# Fitting a minibinder to a cysteine rich repeat protein

This site on a cysteine rich repeat protein from Paracoccaceae poses a mixed chemical problem. A greasy helix, rich in leucine and alanine, lies near loops carrying arginines and exposed backbone groups. A binder has to bury the first while finding partners for the polar atoms of the second. All structures here, and all gains, losses and ties, were computed rather than measured.

Target sequence: MRRIFGLQGLALAAMLVAQATYARADMMTACSSEVARYCANVSEGRGRVSACLASYMGQLGAACRPEVQAVGKSRLTPSYVRKVFNPAFRLALPQVCTGPAAQYCPGMTPGEGRVFACLYAYSDRVGKTCSDAAQVALKQVQ

Starting binder: GPSPEQIRRAKAALRRLMRQLDINPAPDEEDEDDEPEVKLIRKMMRVLANGDDEEEFRRELEEYMRDFPPQ

Computed backbone of the complex, before any changes:
Amino acid sequence: MRRIFGLQGLALAAMLVAQATYARADMMTACSSEVARYCANVSEGRGRVSACLASYMGQLGAACRPEVQAVGKSRLTPSYVRKVFNPAFRLALPQVCTGPAAQYCPGMTPGEGRVFACLYAYSDRVGKTCSDAAQVALKQVQ
Amino acid sequence: GPSPEQIRRAKAALRRLMRQLDINPAPDEEDEDDEPEVKLIRKMMRVLANGDDEEEFRRELEEYMRDFPPQ
């Protein structure tokens, strides 16, 4: 036998786990109180809860914030979405999103990156026209 | 092809990643800007998230291992 049994399975598993080198814990567990407080109406999946948490980045506790940041650093997060996890960018709000932003993202300044994190978090509710326009706009951010 | 142990360990690793990163993929979305390796990893995650399955997962894992052989 030229191969070491079991090590091929371990090497494959290690390769896959390396994709999450910054994650230390289960994000939903580490952020459970913040999810309940800020993101209770957000649908799970596709990073929507994480994007909602990212729109409140400055208010996240010490156990939660690094796990949300790890999502933004992961190659497994869609490339156009990763940008919302560093919300220091400025981007003009598409006109079709002004109504949805007022409805789902109240108190957030149009044109700041956090609005786009919030719009992605509600992407299943803001309507396809706004969701598509926001996605196109995000792909232009360097 | 991949052994039963390789399949079992790959599934466990992928499930851990989905929990740790809150990336439970919906069945429908592609990101054309992703690297080829990431696209294949997402395909495997979608198979796991959609409740199945031995043959489909095996095919996707075989493609992954062919293109990105483990060291």

The binder had 71 residues in three helices, with a long acidic loop after the first. Each mutant was compared with the parent sequence, meaning the best design up to that point. Residues belong to the binder unless marked as the target's.

## 1. Arg19Lys + Asp31Asn

Arg19, in helix 1, grazed target Asp26 and Met27. Asp31, in the long loop, lay against target Pro78 and hydrogen-bonded to the side chain and backbone of target Ser79.

Predicted affinity was lower. Lys19 still grazed target Asp26, but Asn31 made neither hydrogen bond. A neutral amide is a weaker acceptor than a carboxylate, which may have contributed.

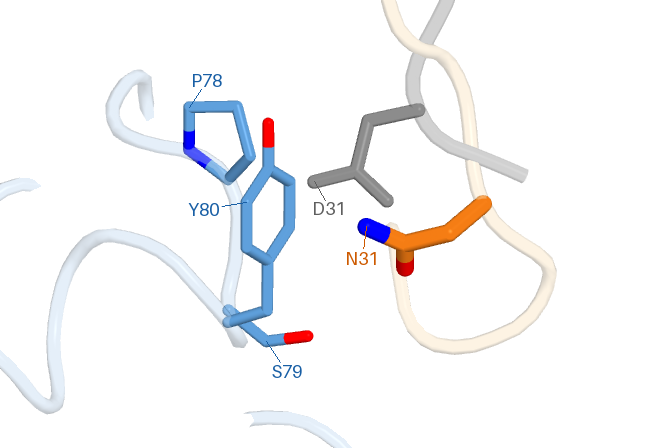
Asp31Asn near target Pro78, Ser79 and Tyr80, with the old side chain gray, the new one orange and target residues blue. Here and below, any dashes link polar atoms that lie close in one sampled model; the text follows the consensus of the predictions, so the two can differ.

## 2. Leu21Val + Glu32Arg + Ile41Met

Leu21, at the end of helix 1, nestled among target Ala20, Ala23, Val71 and Ser74. Glu32 had no steady partner, while Ile41 in helix 2 touched target Leu16, Gln19 and Leu76.

The mutant had lower predicted affinity and could not be placed reliably on the target. Shorter valine may have underfilled the pocket, or flexible methionine may have packed less well than isoleucine.

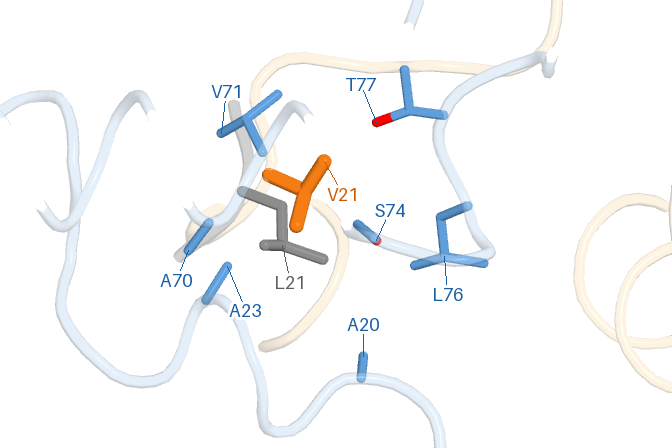
Leu21Val among target Ala20, Ala23, Val71 and Ser74.

## 3. Asp34Tyr + Arg42Leu + Phe68Met

Asp34 skimmed target Arg75, Pro78 and Ser79. Arg42 hydrogen-bonded to the backbone of target Leu76 and touched target Pro78, and Phe68 brushed target Met15.

Predicted affinity was about the same, so the parent sequence stayed. The binder shifted, with Leu42 against target Leu76, Met68 against target Leu12 and Met15, and Tyr34 still peripheral. New nonpolar contact may have offset the lost hydrogen bond.

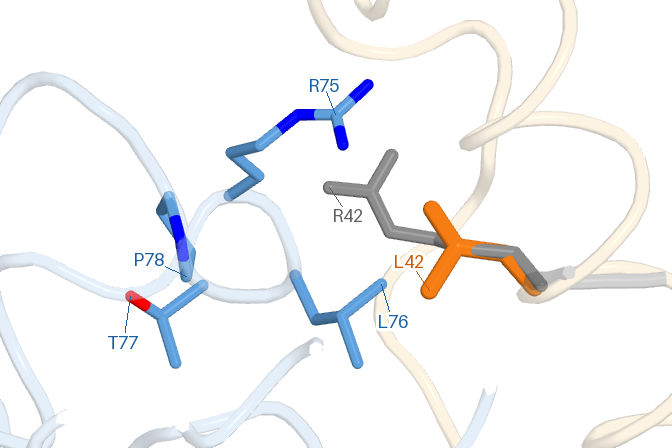
Arg42Leu beside target Arg75, Leu76, Thr77 and Pro78.

## 4. Ala10Val + Arg19Glu + Phe68Leu

Ala10, in helix 1, was in slight contact with target Leu12 and Leu16. Arg19 lay near target Asp26 and Met27, and Phe68 near target Met15.

This combination lowered predicted affinity. Val10 met target Leu12 and Leu68 met target Gln8, but Glu19 found no partner, and Leu17 and Leu21 lost some packing. An acid near target Asp26 may have been unwelcome, or valine may have nudged the helix aside.

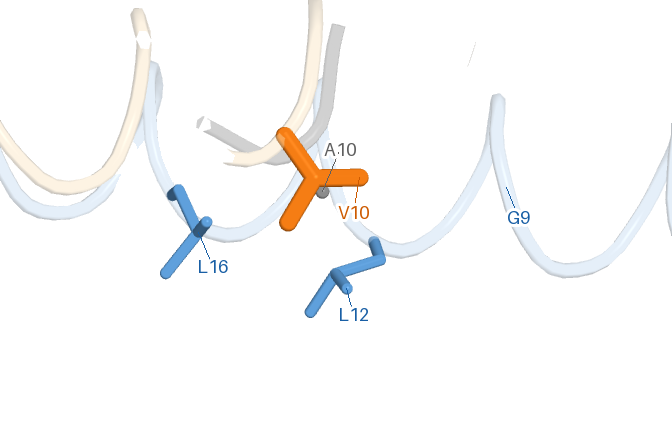
Ala10Val with target Gly9, Leu12 and Leu16.

## 5. Arg9His + Arg16Met

Both positions lie in helix 1. Arg9 rested on target Gly9 and Leu10, whereas Arg16 had no lasting contact.

Predicted affinity hardly moved, and neither change was kept. His9 touched target Ile4 and hydrogen-bonded to the backbone of target Gly9 and Leu10, while Met16 reached target Val17. Losses elsewhere, including Leu21's contact with target Ala20, may have cancelled these gains.

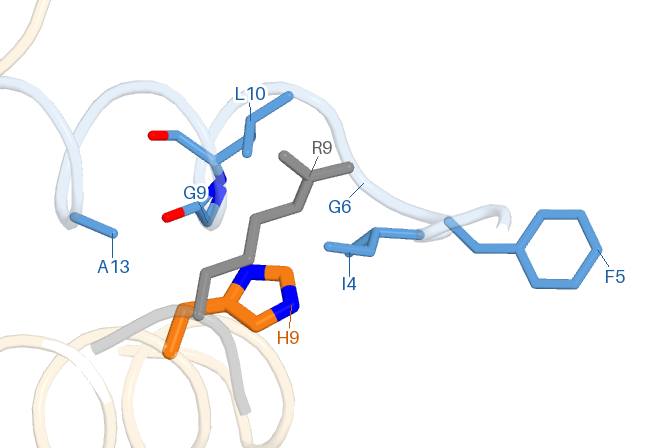
Arg9His near target Ile4, Gly9 and Leu10.

## 6. Glu5Gln + Glu29Arg + Tyr64Phe

Glu5 had no regular partner. Glu29, in the long loop, formed a salt bridge with target Arg46, and Tyr64 in helix 3 covered target Leu12, Met15 and Leu16.

Predicted affinity was much lower, with no dependable model of the complex. Arg29 would put like charges together at target Arg46, a plausible cause, although the loss of the tyrosine hydroxyl was not tested separately.

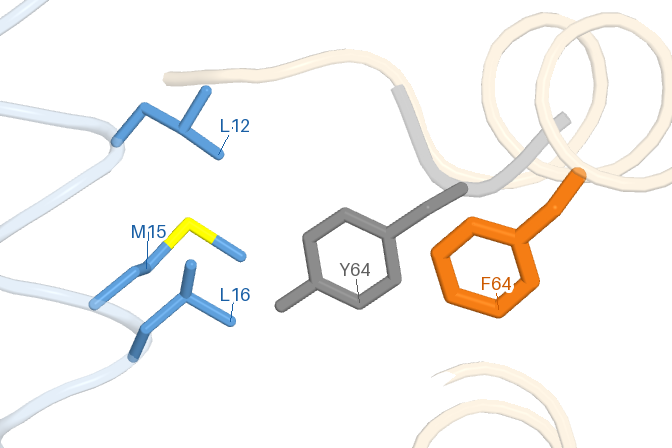
Tyr64Phe, overlaid on the parent's pose, with target Leu12, Met15 and Leu16.

## 7. Asp22Gln + Ala26Pro + Pro27Ile

All three positions lie in the long loop. Asp22 touched target Met27 and hydrogen-bonded to target Ser50, Ala26 leaned on target Arg46, and Pro27 had no steady contact.

Predicted affinity was higher, and this mutant became the parent sequence. Ile27 tucked against target Arg46, Thr77, Pro78 and Val81. Gln22 lay on target Met27 and Met28 and made a backbone hydrogen bond with target Gly47. Pro26 only grazed target Arg46, which now formed a backbone hydrogen bond with Pro25 and a salt bridge with Asp28. The loop probably benefited from a new hydrophobic anchor, though the changes share the credit.

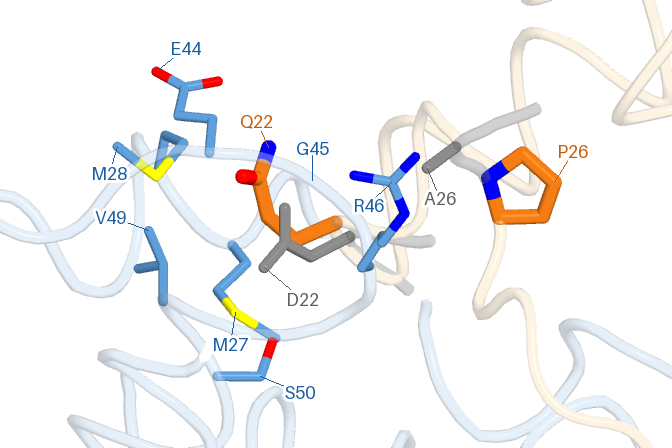
Asp22Gln and Ala26Pro near target Met27, Met28, Arg46 and Ser50.

## 8. Ser3Arg + Gln22Lys + Tyr64Ile

Ser3, near the N-terminus, made no steady contact. Gln22 sat against target Met27, Met28 and Gly47, and Tyr64 now packed against target Leu12.

Predicted affinity came out much lower, and the binding pose was uncertain. Lysine may have been a poor neighbor for the methionines, and isoleucine lacks tyrosine's reach and flat face.

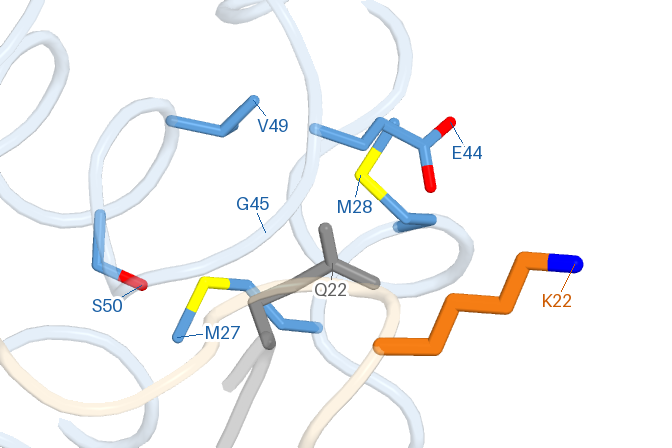
Gln22Lys, overlaid on the parent's pose, near target Met27, Met28 and Ser50.

## 9. Glu5Ala + Leu21Glu + Tyr64Leu

Glu5 remained unpaired and Tyr64 rested on target Leu12. Leu21 contacted target Ala23, Ala70 and Val71, with its backbone hydrogen-bonded to target Ser50.

The result was much lower predicted affinity and no trustworthy pose. Burying a carboxylate among alanines and a valine is costly, so Glu21 was a likely culprit, but Tyr64 was lost too.

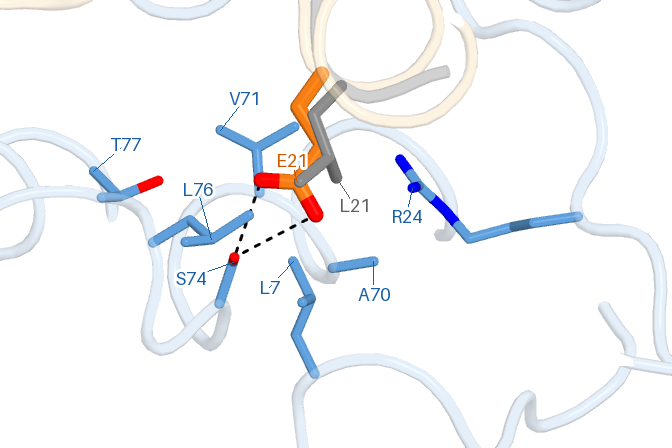
Leu21Glu near target Ala70, Val71, Ser74 and Leu76.

## 10. Arg9Ser + Glu29Asp + Met45Ile

In this parent, Arg9 touched target Phe5, and Glu29 packed against and hydrogen-bonded to target Tyr80. Met45, in helix 2, brushed target Leu76.

Predicted affinity rose, and all three changes were carried forward. Ser9 sat on target Gly9, Asp29 had no steady partner, and Ile45 stayed marginal. Those contacts explain little. However, Ala10, Ala13 and Tyr64 gained packing against target Leu12, Ala13 and Leu16, respectively, so the smaller serine may have let the helices settle together.

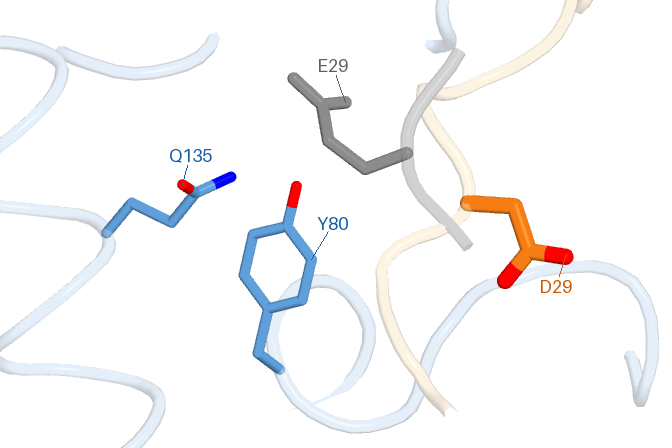
Glu29Asp with target Tyr80 and Gln135.

## 11. Arg8Glu + Pro25Asn

Arg8, in helix 1, had no lasting target contact. Pro25 lay against target Arg46, and their backbones were hydrogen-bonded.

Predicted affinity was much lower. Glu8 just reached target Phe5, Asn25 gave up the backbone bond, and Ile27 lost contact with target Val81. Proline's rigid ring had probably helped hold the loop in a suitable shape.

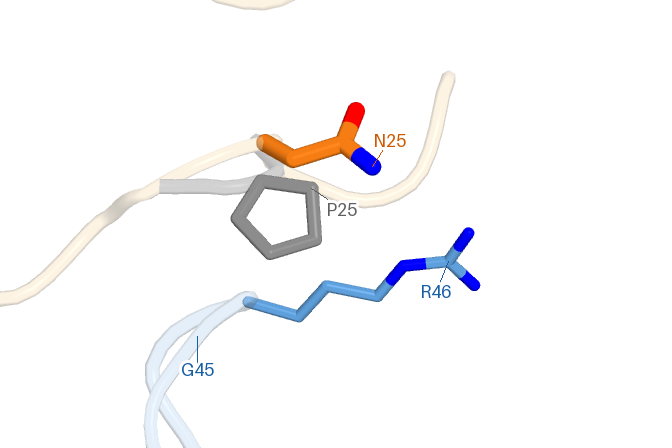
Pro25Asn beside target Gly45 and Arg46.

## 12. Leu14Tyr + Leu17Met + Phe68Leu

On helix 1, Leu14 met target Leu16, and Leu17 met target Val17 and Ala20. Phe68 only skimmed target Met15.

No convincing complex emerged, and predicted affinity was far lower. A bulky tyrosine may not have fitted between the closely packed helices, though the other changes could also have hurt.

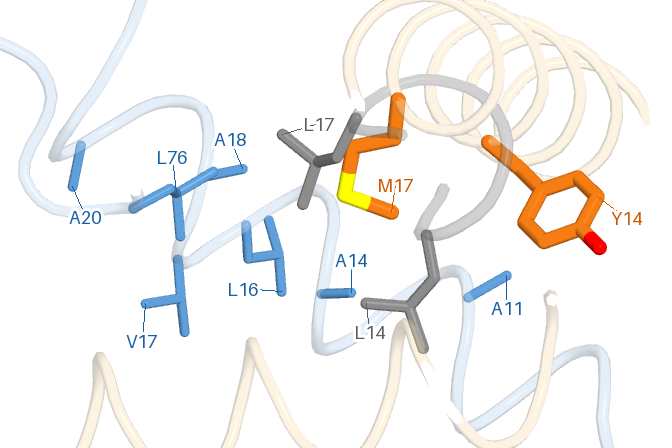
Leu14Tyr and Leu17Met facing target Leu16, Val17 and Ala20.

## 13. Glu5Asp + Leu21Lys + Ile27Ser

Glu5 now hydrogen-bonded to the backbone of target Gly6. Leu21 touched target Val71 and bonded through its backbone to target Ser50, while Ile27 contacted target Arg46, Pro78 and Val81.

Predicted affinity dropped sharply, leaving the pose unresolved. Two hydrophobic anchors had become polar at once, which probably removed much of the incentive to bury these surfaces.

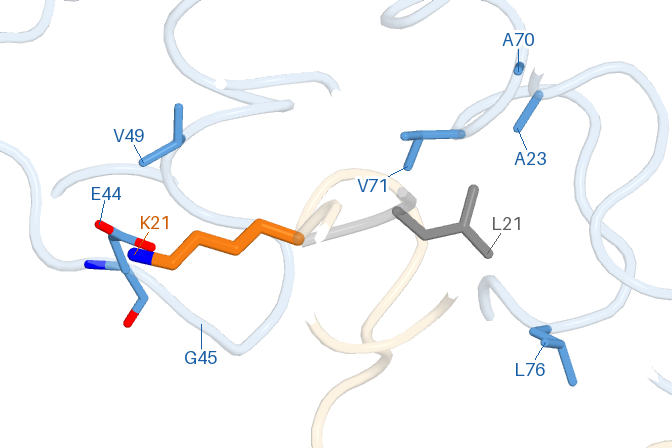
Leu21Lys, overlaid on the parent's pose, near target Ala23, Ala70 and Val71.

## 14. Glu30Asp + Asp34Gln

These loop residues sat at the rim of the interface. Glu30 grazed target Gln135 and Lys139, and Asp34 grazed target Arg75.

With higher predicted affinity, this mutant became the parent sequence. Asp30 formed a salt bridge with target Lys139, and Gln34 had no steady contact. Arg19 gained a backbone hydrogen bond with target Met27, while Asp31 lost its bonds to target Ser79. The shorter acid may have positioned its charge better, although it was not tested alone.

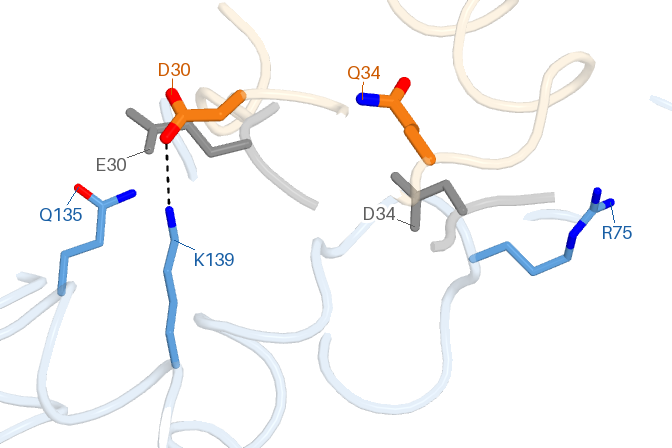
Glu30Asp and Asp34Gln with target Arg75, Gln135 and Lys139.

## 15. Ile27Leu + Arg42Tyr

Ile27 was nested among target Arg46, Gly47, Thr77, Pro78 and Val81. Arg42 hydrogen-bonded to the backbone of target Leu76.

Predicted affinity was much lower. Tyr42 kept that bond and added packing, but Leu27 had no steady contact, and Arg19, Pro25 and Asp28 lost backbone hydrogen bonds to the target. This suggests that the loop depended on isoleucine's beta-branched shape as well as its greasiness.

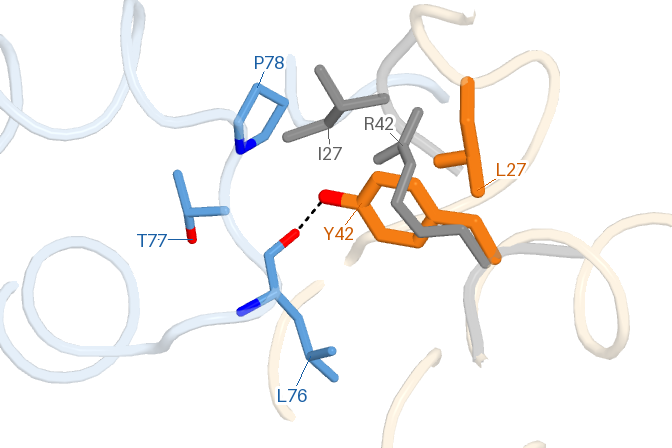
Ile27Leu and Arg42Tyr, with the parent overlaid on the new pose, near target Leu76, Thr77 and Pro78.

## 16. Gln6Glu + Asn24Glu + Ile27Asp

Gln6 touched target Gln8, and Asn24 brushed target Gly45 and Arg46. Ile27 occupied its niche between target Arg46 and Val81.

The changes left predicted affinity far lower. Glu6 kept its contact and Glu24 lay against target Arg46, but Asp27 made no steady contact, and Arg19 lost its salt bridge with target Asp26. The niche apparently did not suit an acid, despite the nearby arginine.

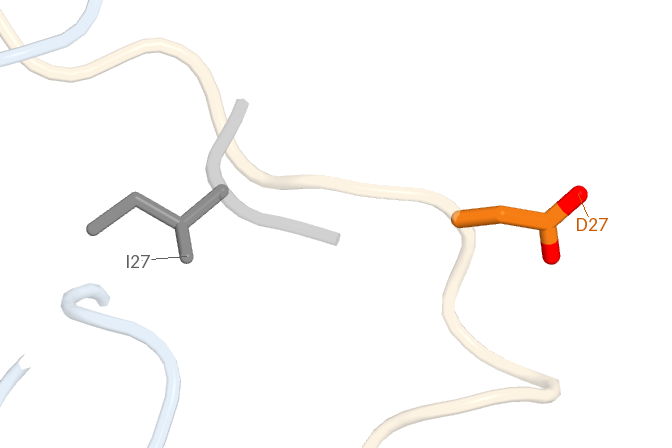
Ile27Asp, with the parent overlaid on the new pose and no target residue close enough to draw.

## 17. Asn24Gln + Leu61Arg + Pro70Ser

Asn24 lightly touched target Gly45 and Arg46. Leu61, in helix 3, pressed against target Leu12, and Pro70 in the tail rested on target Ala11.

Predicted affinity was much lower, and the mutant had no reliable placement. Arg61 would bring charge onto a nonpolar patch and might also disturb the binder's own packing.

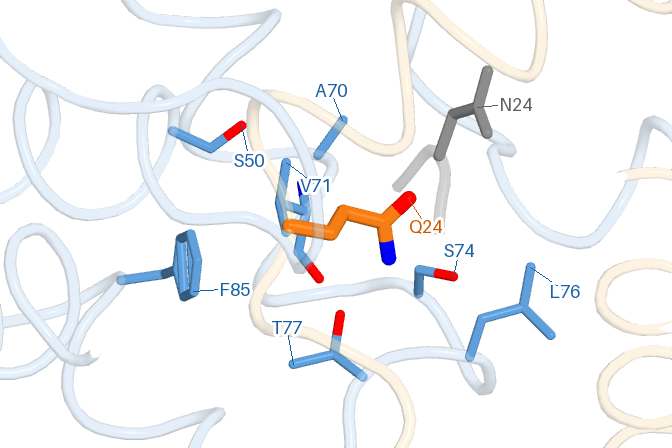
Asn24Gln, overlaid on the parent's pose, with target Ser50, Val71, Ser74 and Leu76.

## What this target wants from a binder

The best design was mutant 14, carrying Arg9Ser + Asp22Gln + Ala26Pro + Pro27Ile + Glu29Asp + Glu30Asp + Asp34Gln + Met45Ile. Its predicted affinity was much higher than the starting binder's, and its interface was modelled with confidence.

Final binder: GPSPEQIRSAKAALRRLMRQLQINPPIDDDDEDQEPEVKLIRKMIRVLANGDDEEEFRRELEEYMRDFPPQ

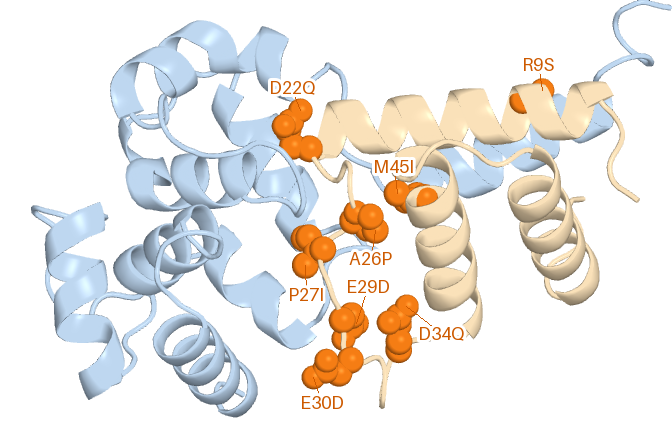
The final complex, with the target pale blue, the binder pale orange and side chains that differ from the start as orange spheres.

Because changes came in groups, single-position preferences are inferences. The predictions favored a close nonpolar fit around target Leu12 to Ala20: small residues at binder positions 9, 10 and 13, leucines at 14, 17 and 61, and Ile41 and Tyr64. Leu21 anchored the end of helix 1 against target Ala70 and Val71, and every mutant replacing it or Tyr64 fared worse.

In the long loop, the predictions favored Gln22 against target Met27 and Met28, Pro25 bonded to the backbone of target Arg46, and isoleucine at 27 beside target Pro78 and Val81. Around the rim, they favored complementary charges: Arg19 for target Asp26, Asp28 for target Arg46, Asp30 for target Lys139, and Glu35 and Glu37 for target Arg75.

They argued against charge at binder positions 21, 27 and 61, extra bulk at 14, and loosening the loop at 25. Even leucine appeared to be a poor substitute for Ile27, and extra contacts at the edges did not by themselves raise predicted affinity.